# Redesigning a minibinder against a TusA-related sulfurtransferase

The target was a TusA-related sulfurtransferase from Anaerobranca, possibly a single domain of the protein. Its binding site combined a helix bearing Ala41, Glu45, Val48 and Glu52, a strand running from Phe56 to His61, and nearby loops carrying Leu36, Gly62 and Tyr68.

Target sequence: MKEHFFNCGTETSLDLKRLRKQLKEMEVNDRIVIRLEGADAQQSEGIVEELERQGFDFQPHGGHEREYYYTAIKTR

The starting design was a helical minibinder of 88 residues that met this site with its second and third helices.

Starting sequence: MVLSLEEVERKLEEIYEELKRKFPGFTESNFDFMKFFVLRQARKNEERMSDEEAKEETEKLIKRFVRMYARILERRERREAEEELREQ

Modelled complex:
């Protein structure tokens, strides 16, 4: 089991392309934390779509110190 | 008419209570994530379009987030139920 980290900034299409590649290279049971530092609602939705498409179980987190992120595990 | 941020917040609180009833594992942290992005987009909508358009777009966004969260929560409950059976 490996842990990965990804930061989403303000460059929506480039960030999603990079995320898609990283998610594809992950193995089953690997984990990733995806932080949203400058993202908006559309980018947040795009991340969810990629996580679902690539077979991840994930949860959104917010509120603490204004940190917003997903934690995710690849299940297939 | 302007959809006040207070009205959006109140609607989100109603949704929070509905999701908590349906999914006991739904956390305040899950909700705070949704609330932040919905309110942020609602402010942008009010600045970028007419009041009528902003209300419609914000309501569409809320519906999309609710459906997305329902899917996430249903998947999590299924996984937890499967793990519970394995432990028996």
């Amino acid at each position: 089991m490996k842990e990965h980290f990804f930061n989403c900034g303000t460059e929506t299409s480039l960030d999603l392309k990079r995320l898609r590649k990283q998610l594809k290279e992950m193995e089953v049971n690997d984990r990733i934390v995806i932080r949203l530092e400058g993202a908006d609602a559309q980018q947040s939705e795009g991340i969810v779509e990629e996580l679902e498409r690539q077979g991840f179980d994930f949860q959104p987190h917010g509120g603490h110190e204004r940190e917003y992120y997903y934690t995710a595990i690849k299940t297939r | 008419m302007v959809l006040s941020l207070e009205e959006v917040e109140r609607k989100l609180e109603e949704i929070y209570e509905e999701l908590k009833r349906k999914f006991p594992g739904f956390t305040e942290s899950n909700f705070d994530f949704m609330k932040f992005f919905v309110l942020r987009q609602a402010r942008k909508n009010e600045e970028r379009m007419s009041d009528e358009e902003a209300k419609e777009e914000t309501e569409k966004l809320i519906k999309r987030f609710v459906r997305m969260y329902a899917r996430i929560l249903e998947r999590r409950e299924r996984r937890e139920a499967e793990e519970e059976l394995r432990e028996q």

All structures here were modeled, so every effect on binding is a prediction rather than a measurement. Each trial was compared with the baseline, the best design up to that point. Residues belong to the binder unless identified as the target's.

## Trial 1: glycine 25 to tyrosine, phenylalanine 36 to histidine

Predicted binding was improved, and this pair of swaps gave the new baseline. His36, in helix 2, kept phenylalanine's packing against target Tyr68 and added a hydrogen bond to it, as a polar ring can. Arg40 also gained a hydrogen bond to the backbone of target Gly38. Loop position 25 had no lasting target contact before or after, but neither swap was tested alone.

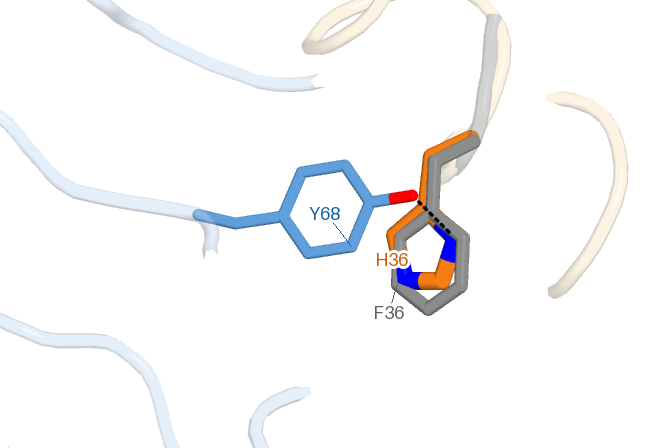
Phenylalanine 36 to histidine beside target Tyr68, with the old side chain gray, the new one orange and target residues blue. Each close-up shows one of several predicted models, with close polar atoms joined by dashes; the text follows the consensus of the predictions, so the two can differ.

## Trial 2: arginine 75 to glutamine

This swap in helix 3 was expected to hurt. Arg75 had formed a salt bridge with target Asp57. Glutamine instead packed against target Asp57 and Phe58 and hydrogen-bonded to the latter's backbone. Lys44 and Arg78 gained salt bridges with target Asp40 and Asp57, respectively, but in this setting the new contacts apparently did not make up for the loss.

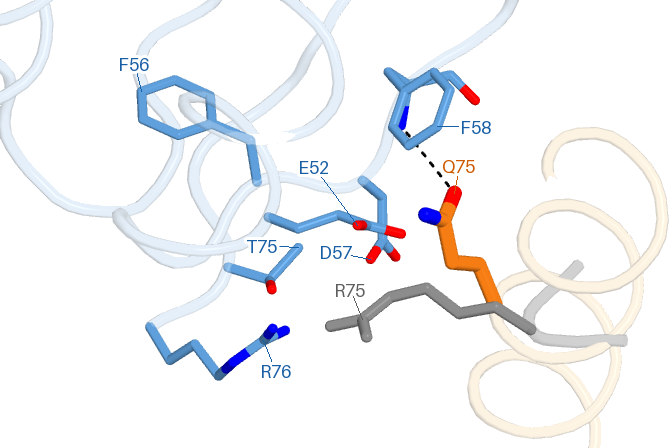
Arginine 75 to glutamine near target Glu52, Asp57 and Phe58.

## Trial 3: serine 29 to leucine

Predicted binding was much weaker. Ser29, in helix 2, had hydrogen-bonded to the backbone of target Gly62, whereas leucine held no steady contact. Asp32 also lost that glycine, and Arg75 lost its salt bridge. A small polar side chain probably suits this close approach to exposed backbone.

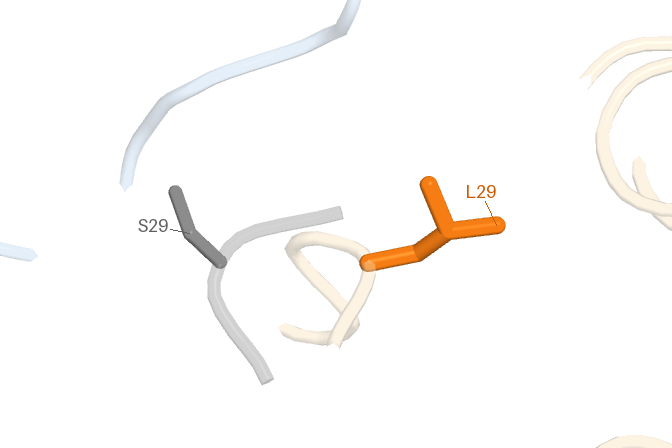
Serine 29 to leucine, with the old binder laid onto the new pose.

## Trial 4: phenylalanine 33 to arginine, phenylalanine 37 to leucine

The calculation strongly disfavored this pair and gave no reliable pose. In helix 2, Phe33 had packed against target Leu36, Pro60, His61, Tyr68 and Tyr70, and Phe37 against target Leu36, Asp40, Ala41 and Tyr68. Putting a charge into this largely nonpolar patch while shrinking the adjacent side chain plausibly disrupted the core of the interface.

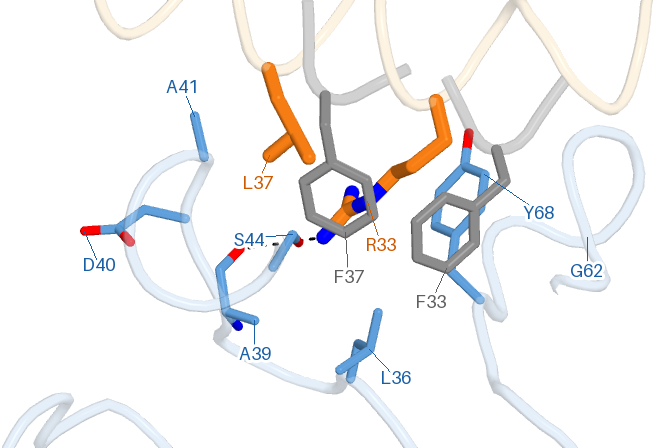
Phenylalanine 33 to arginine and phenylalanine 37 to leucine near target Leu36, Ala41 and Tyr68.

## Trial 5: phenylalanine 33 to threonine, glutamine 41 to tryptophan

Predicted affinity was lower. Of the phenylalanine's partners, Thr33 reached only target Tyr68, and Ser29, Asn30 and Asp32 lost contacts with target Pro60 or Gly62. Trp41 packed against target Asp40, which glutamine had only grazed, and Phe37, Arg40 and Lys44 gained contacts nearby. Threonine may have underfilled the patch, although both swaps could have contributed.

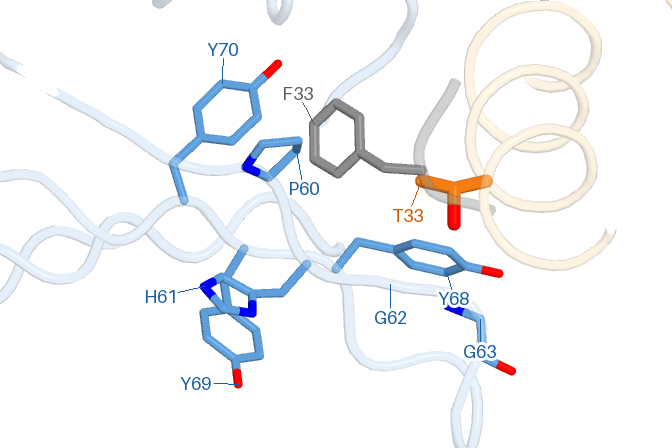
Phenylalanine 33 to threonine near target Pro60, Tyr68 and Tyr70.

## Trial 6: phenylalanine 33 to tryptophan

Predicted binding was sharply reduced, and the binder could not be placed with confidence. Tryptophan is aromatic too, but was probably too large for the space between target Leu36, Pro60 and Tyr68. With the arginine and threonine variants, this suggested a close fit to phenylalanine.

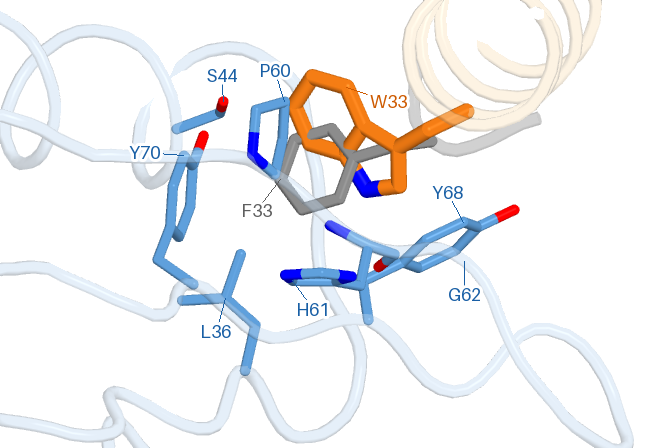
Phenylalanine 33 to tryptophan among target Leu36, Pro60, Tyr68 and Tyr70.

## Trial 7: methionine 68 to phenylalanine, arginine 75 to lysine

These swaps in helix 3 were expected to hurt badly, and the pose became uncertain. Met68 had rested on target Val48, where a rigid ring might fit less readily. Lysine kept the charge at 75 but had less reach toward target Asp57. Either could have been responsible.

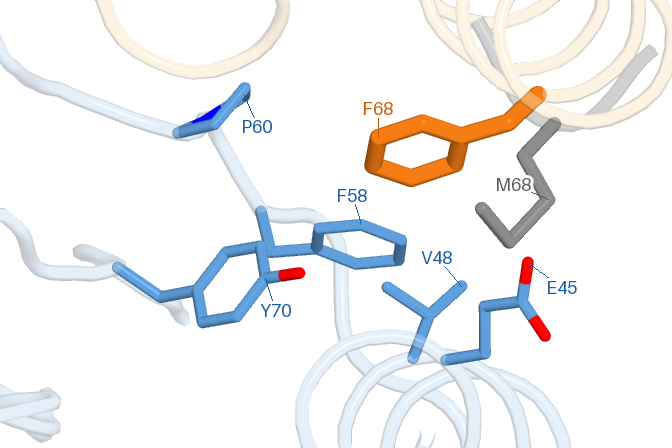
Methionine 68 to phenylalanine near target Val48 and Phe58.

## Trial 8: arginines 64, 71 and 75 to tyrosine

Predicted binding was far weaker, with no dependable pose. These helix 3 arginines had formed salt bridges with target Glu45, Glu52 and Asp57, respectively. Neutral rings probably made poor partners for that acidic stretch.

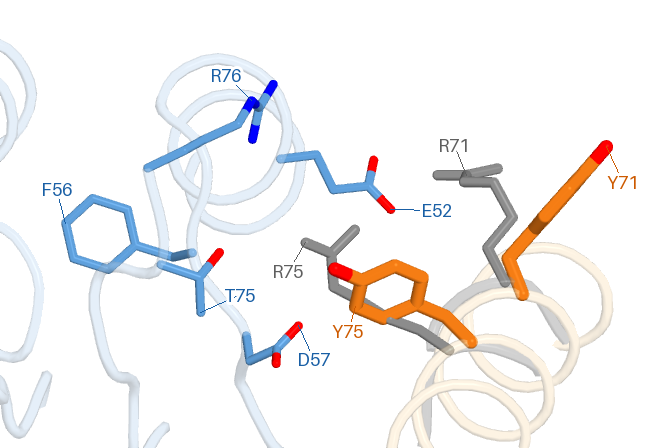
Arginines 71 and 75 to tyrosine near target Glu52 and Asp57, with the variant laid onto the earlier pose.

## Trial 9: arginine 75 to phenylalanine

This swap was heavily disfavored by the calculation and left the placement unresolved. Phenylalanine could supply neither arginine's salt bridge with target Asp57 nor glutamine's side-chain hydrogen bonding, which may explain why it cost more than glutamine had.

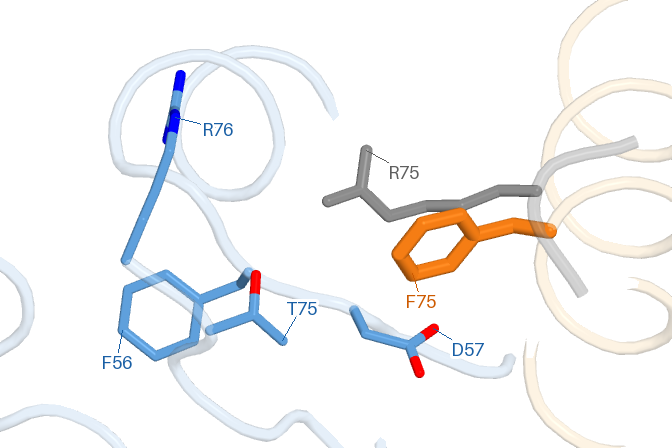
Arginine 75 to phenylalanine near target Phe56 and Asp57.

## Trial 10: glutamine 41 to arginine

Predicted affinity was much lower, and no convincing pose emerged. Gln41, in helix 2, had only brushed target Asp40 and Ala41. A positive charge near an aspartate might seem attractive, and the contacts did not explain the result.

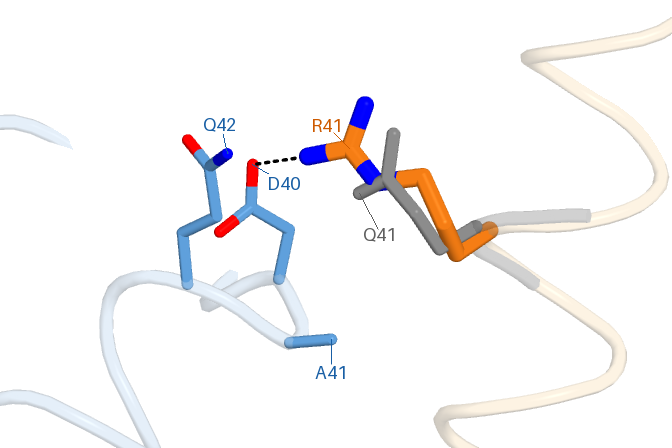
Glutamine 41 to arginine near target Asp40, Ala41 and Gln42.

## Trial 11: isoleucine 72 to threonine, arginine 75 to tryptophan

Predicted binding fell steeply, again without a trustworthy pose. Ile72, in helix 3, had packed against target Phe58 and Pro60. Threonine brought a hydroxyl to that nonpolar contact, while tryptophan removed the charge facing target Asp57. Their effects could not be separated.

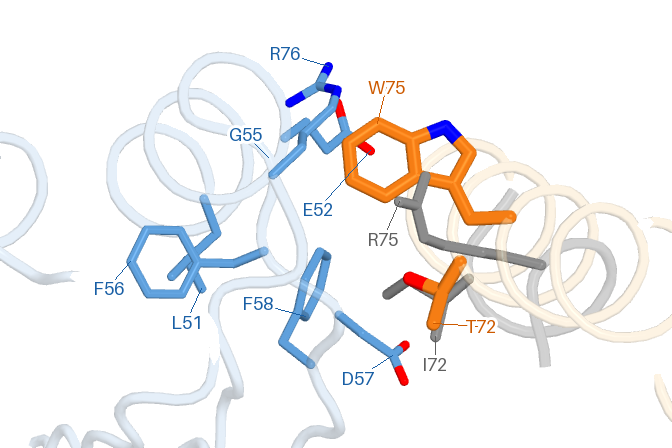
Isoleucine 72 to threonine and arginine 75 to tryptophan near target Glu52, Asp57 and Phe58.

## Trial 12: isoleucine 72 to alanine

Predicted binding was stronger, and this design became the baseline. Alanine still touched target Phe58 but no longer Pro60, and Arg40 lost its bond to target Gly38. Meanwhile, Asn30, Arg75 and Arg79 gained packing against target Pro60, Glu52 and Asp57, respectively. The small, helix-favoring residue may have let its neighbors settle closer.

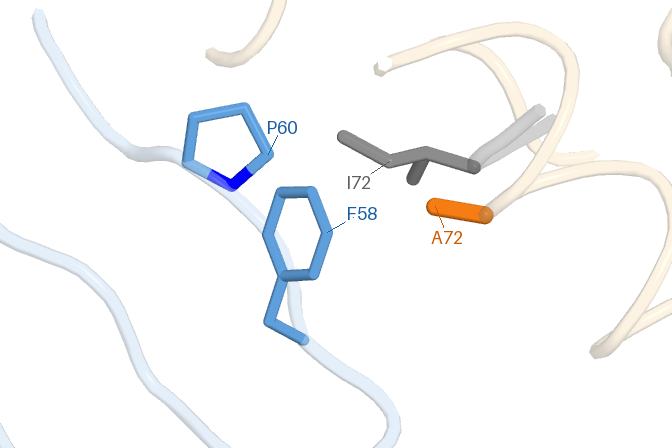
Isoleucine 72 to alanine beside target Phe58 and Pro60.

## Trial 13: aspartate 32 to glutamate, arginine 75 to tryptophan

Predicted binding was greatly reduced. Glu32, in helix 2, packed against target Gly62 and Gly63 as aspartate had. Trp75 touched target Asp57 but gave up the salt bridges that arginine now made with it and with target Glu52, and Arg79 lost its packing on that aspartate. The ring was the likelier cause, given the earlier aromatic swaps at 75.

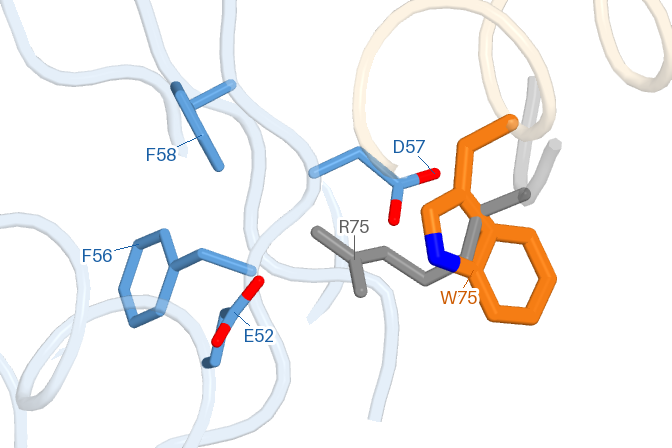
Arginine 75 to tryptophan near target Glu52 and Asp57.

## Trial 14: glutamate 14 to proline, tyrosine 69 to methionine, arginine 75 to glutamine

Together these swaps were expected to help, and all were carried into the baseline. Position 14, in helix 1, stayed clear of the target. Met69, in helix 3, preserved tyrosine's packing on target Pro60. Gln75 traded the salt bridges for hydrogen bonds to target Glu52 and the Phe58 backbone, while packing on target Asp57 and Phe58.

Phe37, Phe65 and Met68 gained packing on target Ser44, Ala41 and Phe58, respectively, while Asn30 and Phe33 lost some. Since glutamine alone had been disfavored in trial 2, its value may have depended on Ala72 or the accompanying swaps.

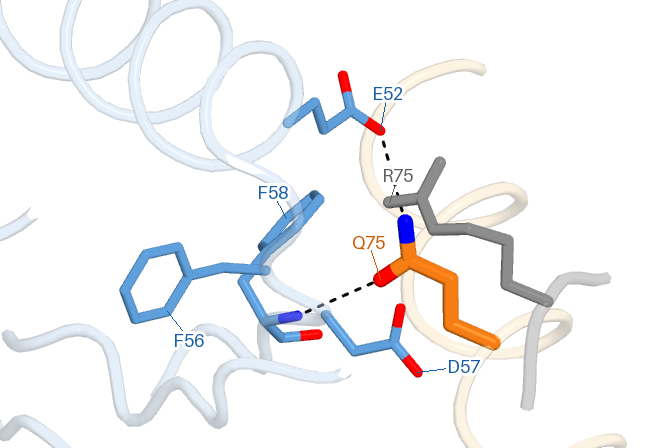
Arginine 75 to glutamine near target Glu52, Asp57 and Phe58.

## Trial 15: lysine 63 to glutamate, glutamate 84 to leucine

Predicted binding was essentially unchanged, so the baseline stood. Neither helix 3 position made sustained target contact before or after, which probably explains the tolerance.

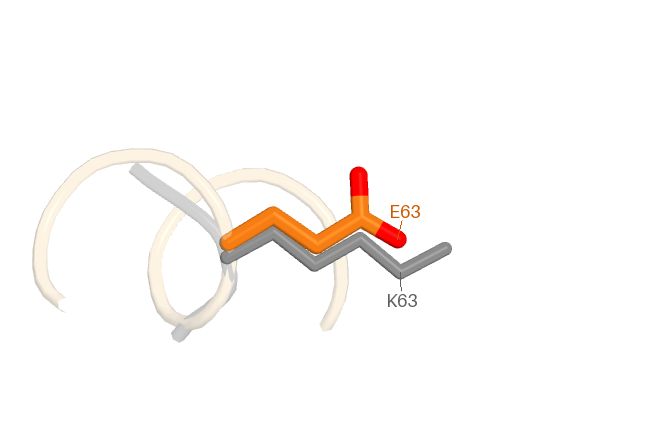
Lysine 63 to glutamate, with no target residue close enough to be drawn.

## Trial 16: arginine 43 to lysine, arginine 76 to leucine

Predicted affinity stayed about level, and neither swap was kept. Position 43, in helix 2, remained off the interface. Leu76, in helix 3, packed against target Gln59 as arginine had, suggesting that this contact needed no charge.

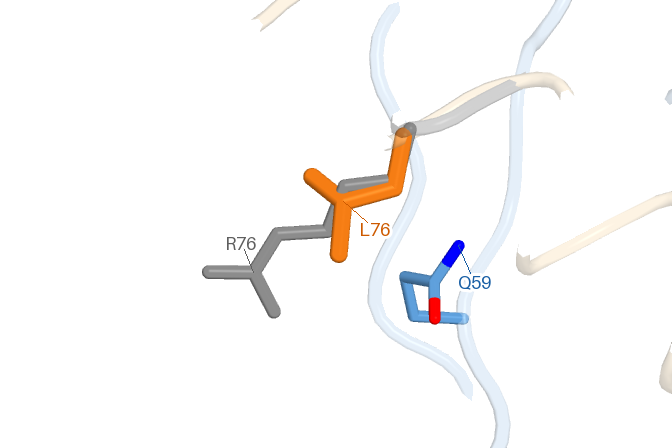
Arginine 76 to leucine beside target Gln59.

## Trial 17: phenylalanine 37 to tryptophan, alanine 72 to proline

The calculation strongly disfavored these swaps and found no secure pose. Tryptophan may have crowded Phe37's place among target Leu36, Ala41, Ser44 and Tyr68. Proline could have bent helix 3 where Ala72 packed on target Phe58 and made a backbone hydrogen bond to target Gln59. Neither was tested separately.

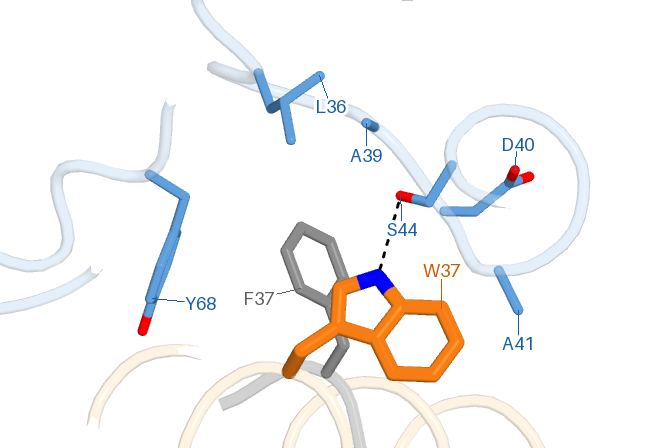
Phenylalanine 37 to tryptophan near target Leu36, Ala41 and Tyr68.

## Trial 18: arginine 76 to leucine, glutamate 80 to isoleucine, leucine 85 to glycine

Predicted binding was about the same, and the baseline was retained. Leu76 again packed against target Gln59, although Ala72 no longer did. Positions 80 and 85, late in helix 3, had no steady target contact in either design.

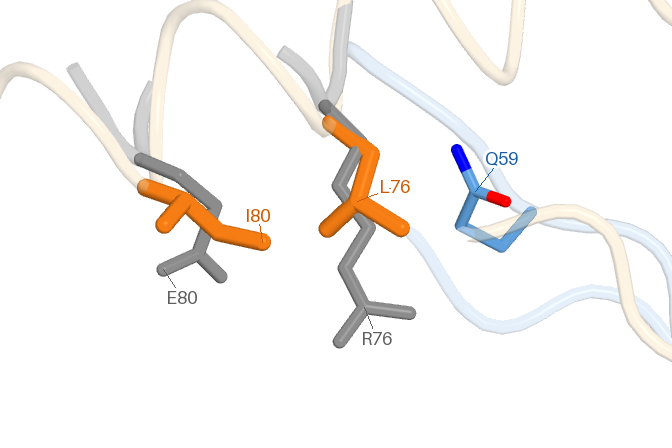
Arginine 76 to leucine and glutamate 80 to isoleucine, with target Gln59 shown.

## What this target wants from a binder

The best design came from trial 14 and carried Pro14, Tyr25, His36, Met69, Ala72 and Gln75. Its interface was modeled with confidence, and its predicted binding was far stronger than the starting design's.

Final sequence: MVLSLEEVERKLEPIYEELKRKFPYFTESNFDFMKHFVLRQARKNEERMSDEEAKEETEKLIKRFVRMMARALEQRERREAEEELREQ

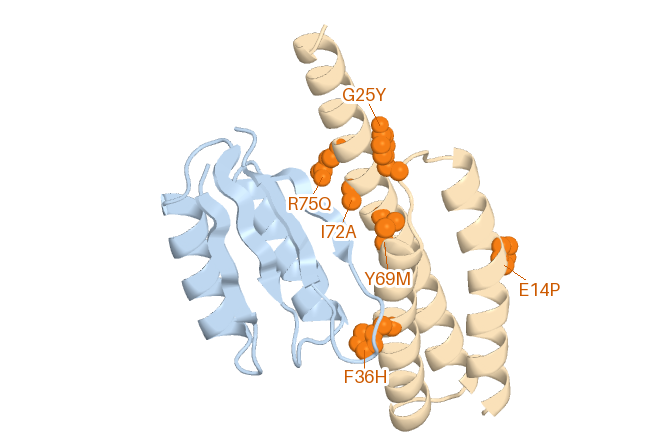
The final complex, with the target pale blue, the binder pale orange and side chains that differ from the start as orange spheres.

On helix 2, the predictions favored phenylalanines at 33 and 37 against the patch around target Leu36 and Tyr68, and a small polar serine at 29 beside target Gly62. Histidine suited position 36, though it was only tested in a pair.

On helix 3, they favored a small alanine at 72 against target Phe58. The best design also placed flexible methionines at 68 and 69 against target Val48 and Pro60, and arginines at 64, 71 and 79 opposite target Glu45, Glu52 and Asp57. Position 75 did best with arginine or, in the right surroundings, glutamine, while 76 accepted leucine.

The predictions argued against replacing Phe33, putting leucine at 29 or arginine at 41, and placing an aromatic ring at 75 beside the target's acidic residues.